A binder to this site on YdeB, a putative transcription factor from Bacillus subtilis, faces a mixed chemical problem. The largely helical surface sets carboxylates beside hydrophobic side chains, and covering it means burying the oily parts without stranding charges away from water.

The target sequence: MFQIGDNIVYPMHGAGIIEAIEEKEFLEEKQQYYVIRMSISNMTVMIPTSKILSSNIRPVTDILALKHIMHIFQHGESDRLLPWKQRYKINTDKIKTGEIQEGAEVVRDLMRMKKEKALNASEKKMLDNAYEFLISELEVIKGITEKQIKSFG

The starting nanobody: QVQLVESGGALVQPGGSLRLSCAASGFTVRGNSMRWYRQAPGKEREWVATIYRLGRFTAYEDSVKGRFTISRDDARNTVYLQMNSLKPEDTAVYYCAKLDFGGNFLDGTLSWGQGTQVTVSS

A model of the two together, with the target as the first chain:
Amino acid sequence: MFQIGDNIVYPMHGAGIIEAIEEKEFLEEKQQYYVIRMSISNMTVMIPTSKILSSNIRPVTDILALKHIMHIFQHGESDRLLPWKQRYKINTDKIKTGEIQEGAEVVRDLMRMKKEKALNASEKKMLDNAYEFLISELEVIKGITEKQIKSFG
Amino acid sequence: QVQLVESGGALVQPGGSLRLSCAASGFTVRGNSMRWYRQAPGKEREWVATIYRLGRFTAYEDSVKGRFTISRDDARNTVYLQMNSLKPEDTAVYYCAKLDFGGNFLDGTLSWGQGTQVTVSS
């Protein structure tokens, strides 16, 4: 159950904030909705409270979990032997999970390839977008410092 | 409607400095990711720098790190690029850009300004 003011992540849509919990009536049945402001798109999304678990909406990662995510970003192996279309599919599937760990791996792997000038146009766009989404979550983590976020760049 | 107007491009000597401005209208730069790109004659447009939504974080292309600084003034709704230690290789038309997402990860698009010419030569 989320509360007003909670920072959340909506998979594929990025970080957002619970602005309100509203009750609406349809066919004489009352339903509660979360009203969520998405930071990246500046759109407002309404999600029935009854559907929150199936939406895969999660809380923003906390500062305690960040150390593990930074380790994933800095370490871990990339598989450079796959054809680019296979890599693109795998990275897309990772992004669709909405998990910060998966997104960090995508950014890490693509940044390593960019350093060697090995990205095509589709992969450059994917890196740009994945990095925007990663930063959008990181910047709202309570207690995070600018130095910590810059370690991802 | 979104409009971006760059200014401040000039002819400068190697080692010189220049500050570019990008006046935005139709949206607020606060809360939006803003970028600078550049395009030399006969080359593809290339990314130079980004300032992220809350203004807390910036990123730079390797060849400009330590020389260029992206910043913004929310009250003036303007993005800046401070360019120091300019080299002939920095000669290009410089473009301001706004990154928009229509609703999800895959639909990000860039809105562009008209550009401002920077020329670095002896």

Residues are numbered sequentially along each chain, not by an antibody scheme. All structures and binding effects here are computed predictions, not experimental findings.

## Positions 56 and 99

Q: The mutant has leucine in place of Arg56 in CDR2 and lysine in place of Leu99 in CDR3. Is predicted binding better than the start, worse or tied?

A: Better, and this becomes the working design. Leu99 lies against the target's Glu132, whereas lysine forms a salt bridge with its Asp128 and a hydrogen bond with its Asn129. Leu56 gives up arginine's hydrogen bonds to the target backbone at Glu139 and Ile144 and only grazes Glu146. The new charge pair plausibly drives the gain, but the substitutions are not tested separately.

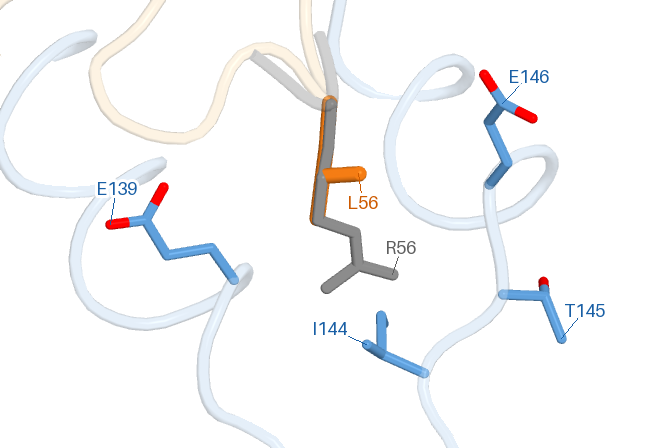
Leucine in place of Arg56, with the old side chain gray, the new one orange, and target Glu139, Ile144, Thr145 and Glu146 blue. Only one of the repeated predictions is pictured each time, with dashes for its possible hydrogen bonds; the description keeps to bonds found in a majority of the models.

## Positions 53 and 101

Q: Suppose we put tyrosine in place of Arg53 in CDR2 and arginine in place of Phe101 in CDR3. What happens to binding?

A: It is predicted to weaken. Tyr53 gains a hydrogen bond to target Glu132 but loses a salt bridge to Glu139. Arg101 pairs with target Glu132 but loses the ring's packing against Phe133, which the binder's Phe105 also stops touching. Lost hydrophobic contact may outweigh the new polar bonds.

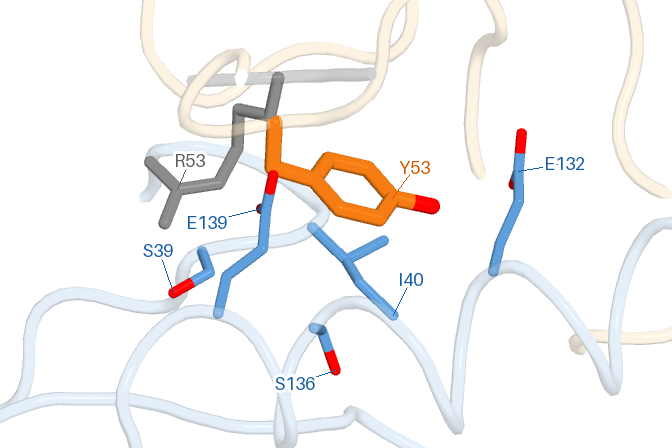
Tyrosine in place of Arg53, with target Ser39, Ile40, Glu132, Ser136 and Glu139.

## Positions 33 and 105

Q: Does histidine in place of Ser33 in CDR1, with asparagine in place of Phe105 in CDR3, compromise predicted binding?

A: Yes, severely. Ser33 hydrogen-bonds to target Glu132, and Phe105 nestles among target Met12, Ile95, Ala130 and Phe133. The mutant cannot be placed reliably, so its contacts are unknown. Crowding the first spot or putting a polar amide in the second could be responsible.

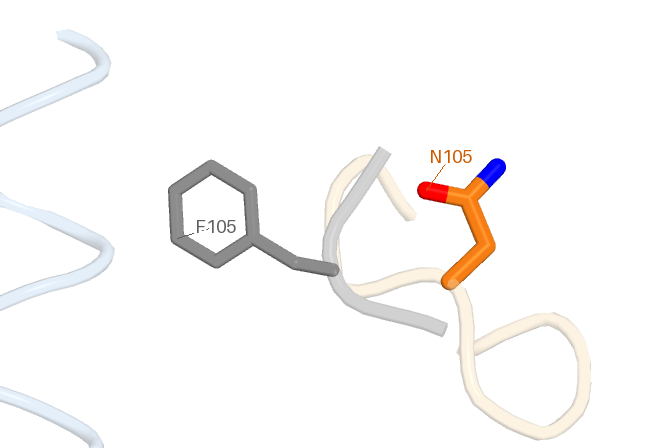
Asparagine in place of Phe105, with the old binder laid onto the new pose.

## Position 99

Q: With arginine in place of Lys99, where does the mutant land relative to the working design?

A: Below it in predicted binding. Arginine keeps the same bonds to target Asp128 and Asn129, so the contacts do not explain the drop. Its broader charged group may fit less comfortably.

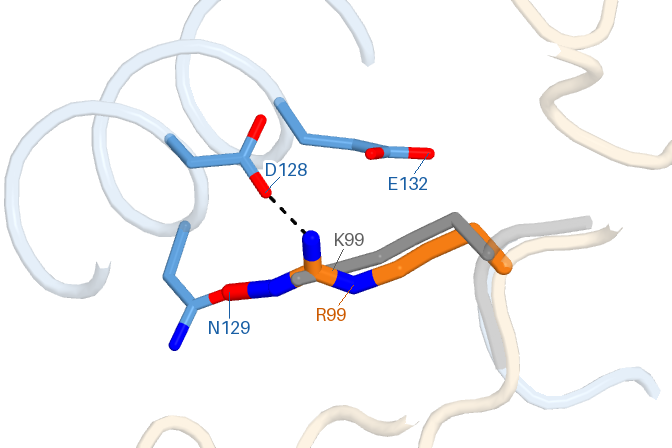
Arginine in place of Lys99, with target Asp128, Asn129 and Glu132.

## Position 99 again

Q: How would you tag glutamine in place of Lys99: better, worse or tie?

A: Worse, by a large predicted margin, and no dependable bound structure emerges. Glutamine can hydrogen-bond but cannot replace the salt bridge to target Asp128. Together with arginine's smaller loss, this suggests that both charge and shape matter here.

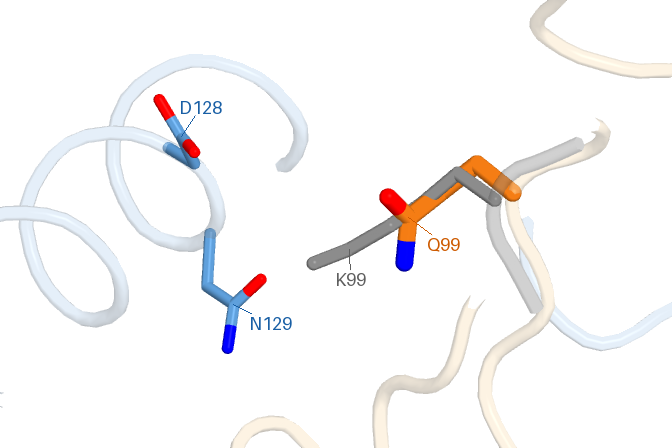
Glutamine in place of Lys99, with target Asp128 and Asn129.

## Positions 58 and 100

Q: Suppose the binder takes valine in place of Thr58 in CDR2 and serine in place of Asp100 in CDR3. How does binding respond?

A: It is predicted to improve, and both substitutions join the working design. Neither position touches the target consistently, before or after, so contacts offer no explanation. Removing a negative charge near an acidic surface is one possibility.

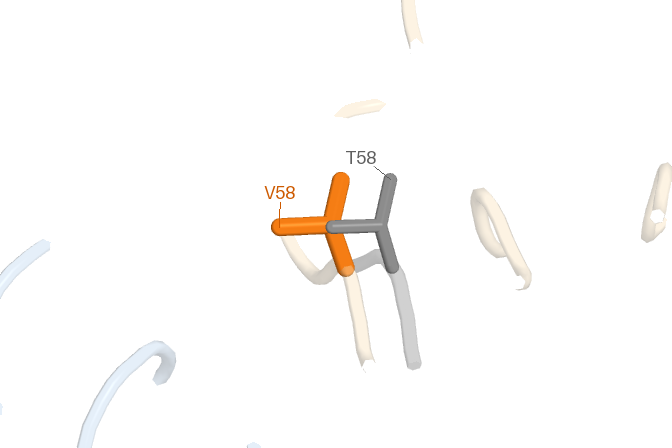
Valine in place of Thr58.

## Position 31

Q: Does aspartate in place of Gly31 in CDR1 compromise predicted binding?

A: No, it roughly matches the working design, which keeps Gly31. Glycine has no lasting contact, while the aspartate's backbone hydrogen-bonds to target Asn42. Such a bond may do little more than replace one to water.

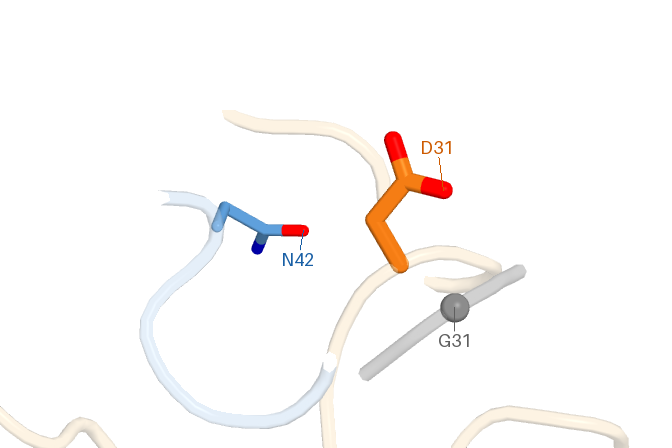
Aspartate in place of Gly31, with target Asn42.

## Positions 52 and 108

Q: Where does a mutant land with valine in place of Tyr52 in CDR2 and glutamate in place of Gly108 in CDR3?

A: Far below the working design in the prediction, with no trustworthy placement on the target. Tyr52 rests on target Tyr131, Glu132 and Ile135, and the backbone of Gly108 bonds to target Lys125. Valine may be too short, or glutamate may strain the loop while adding unwelcome charge.

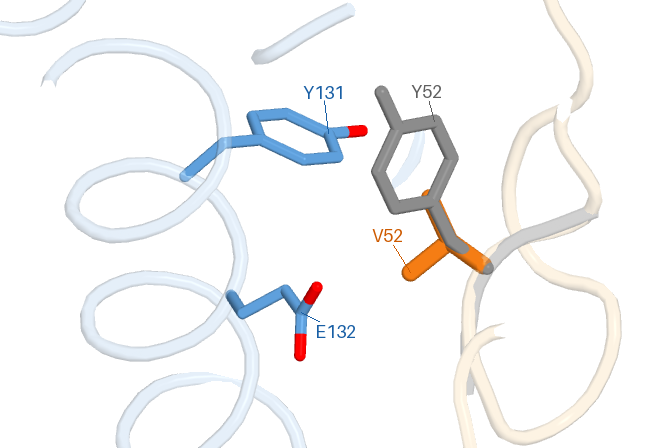
Valine in place of Tyr52, with target Tyr131 and Glu132 and the old binder laid onto the new pose.

## Positions 99 and 108

Q: Is arginine in place of Lys99, with serine in place of Gly108, better, worse or a tie?

A: Worse, as modelled. Arg99 retains the bonds to target Asp128 and Asn129 but lacks lysine's packing against Glu132. Ser108 exchanges a backbone bond to target Lys125 for a hydrogen bond to Asn129. Arginine alone is already unfavorable, so serine may not be at fault.

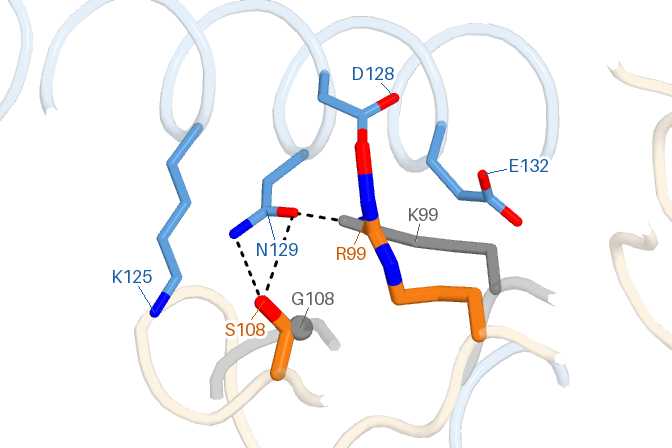
Arginine in place of Lys99 and serine in place of Gly108, with target Lys125, Asp128, Asn129 and Glu132.

## Positions 52 and 57

Q: Suppose CDR2 carries phenylalanine in place of Tyr52 and valine in place of Phe57. What happens to binding?

A: Little change is predicted, and neither is kept. Phe52 preserves the packing against target Tyr131, Glu132 and Ile135, suggesting that the hydroxyl is dispensable. Val57 loses target Tyr131 and Ile135 but still reaches Ile149.

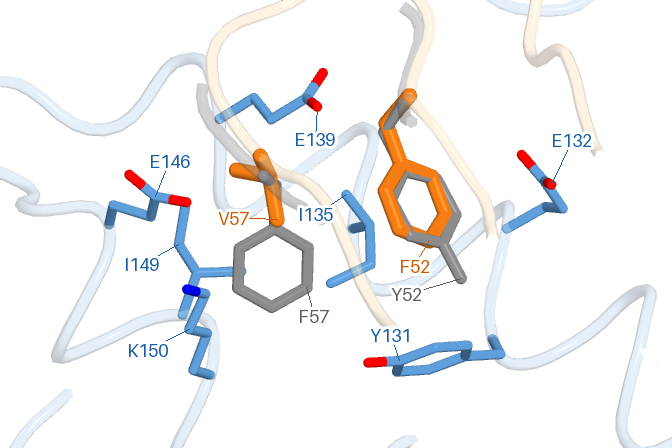
Phenylalanine in place of Tyr52 and valine in place of Phe57, with target residues including Tyr131, Glu132, Ile135 and Ile149.

## Position 50

Q: Does lysine in place of Thr50 in CDR2 compromise predicted binding?

A: Yes, it does. Threonine has no stable contact, whereas lysine forms a salt bridge with target Asp128. The binder's Lys99 already serves that carboxylate, as does Arg35 in the starting design, so positive charges may be crowding. Elsewhere, the binder gains several contacts, while its Asn104 shifts from target Met12 to His13.

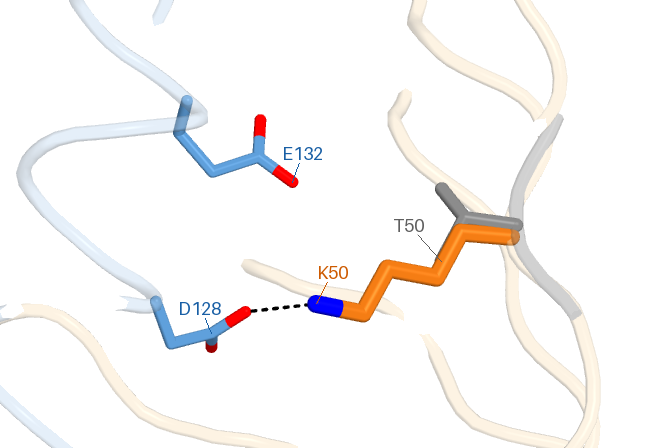
Lysine in place of Thr50, with target Asp128 and Glu132.

## Position 30

Q: Where does serine in place of Arg30 in CDR1 land?

A: On par in predicted binding, so the working design stands. Neither side chain holds on to the target, which fits the indifference.

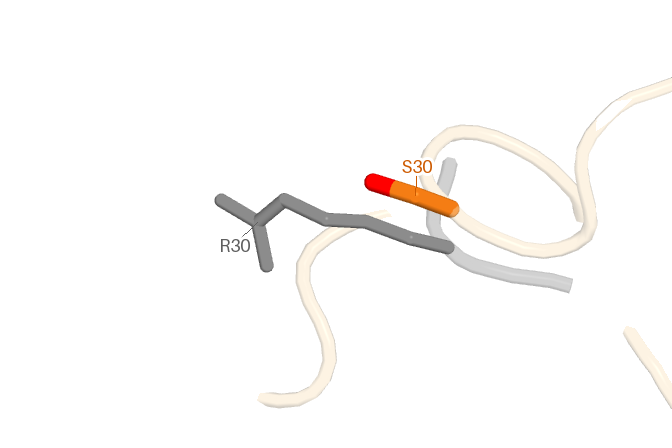
Serine in place of Arg30.

## Positions 52 and 105

Q: Which tag fits isoleucine in place of Tyr52 with tyrosine in place of Phe105: better, worse or tie?

A: Worse, by prediction. Ile52 keeps target Ile135 but loses Tyr131 and Glu132. Tyr105 retains most of the ring's contacts, now hydrogen-bonding to the backbone of target Met126 instead of packing against that residue. Either the lost ring or a buried hydroxyl could carry the cost.

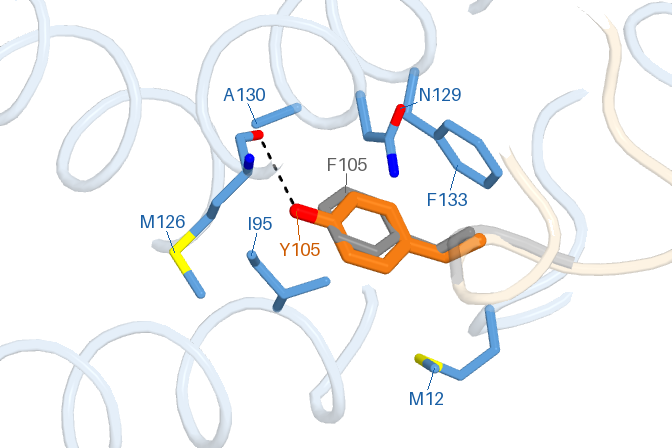
Tyrosine in place of Phe105, with target Met12, Ile95, Met126, Asn129, Ala130 and Phe133.

## Positions 52 and 103

Q: Suppose isoleucine in place of Tyr52 comes with histidine in place of Gly103 in CDR3. What then?

A: Binding is expected to weaken. His103 keeps the backbone bond to target His13 and adds contact with Met43, while Ile52 again loses target Tyr131 and Glu132. Every mutant lacking a ring at 52 fares worse, which implicates that position without isolating it.

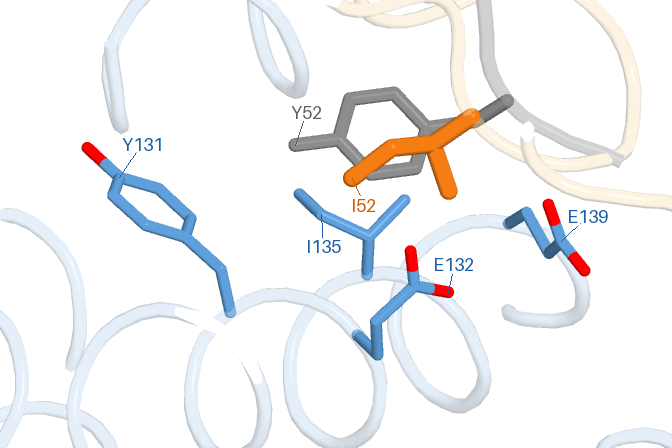
Isoleucine in place of Tyr52, with target Tyr131, Glu132, Ile135 and Glu139.

## Position 106

Q: Does phenylalanine in place of Leu106 in CDR3 compromise predicted binding?

A: No, it improves it, and the substitution is kept. Leucine touches only target Met12, while phenylalanine also reaches Thr92. The larger ring probably buries more surface beside the binder's Phe105.

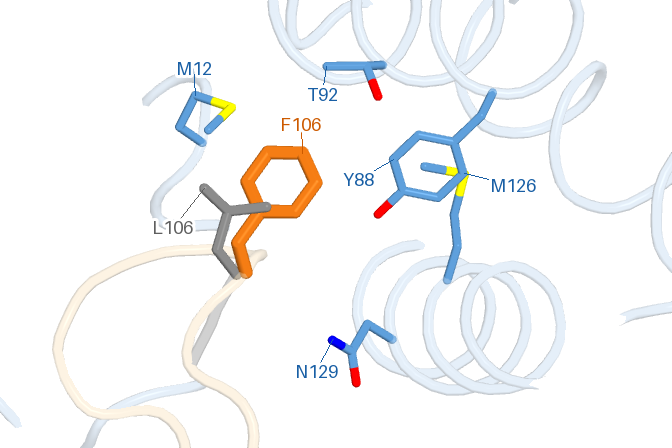
Phenylalanine in place of Leu106, with target Met12, Tyr88, Thr92, Met126 and Asn129.

## What the target wants

The best design carries Leu56, Val58, Lys99, Ser100 and Phe106, and is predicted to bind far better than the start.

Its sequence: QVQLVESGGALVQPGGSLRLSCAASGFTVRGNSMRWYRQAPGKEREWVATIYRLGLFVAYEDSVKGRFTISRDDARNTVYLQMNSLKPEDTAVYYCAKKSFGGNFFDGTLSWGQGTQVTVSS

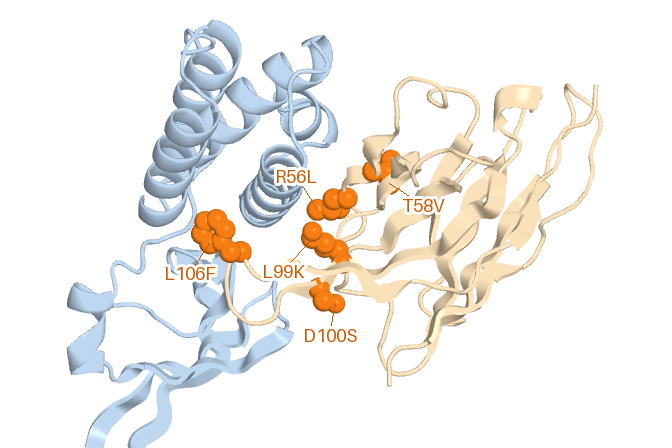
The final complex, with the target pale blue, the binder pale orange and side chains that differ from the start as orange spheres.

At the target's Asp128 and Glu132, the predictions favor well-fitted polar partners: the binder's Lys99 and Arg35 for salt bridges, and little Ser33 for a hydrogen bond. Around them they favor aromatic rings. The binder's Tyr52, or phenylalanine there, covers target Tyr131 and Ile135, its Phe101 and Phe105 meet target Phe133, and its Phe106 spans target Met12 and Thr92. Binder positions 30, 31 and 57 appear more tolerant.

The predictions argue against arginine or glutamine at 99 and an extra lysine at 50. Less certainly, since the evidence comes from paired substitutions, they argue against removing the rings at 52, 101 and 105 or replacing Gly108.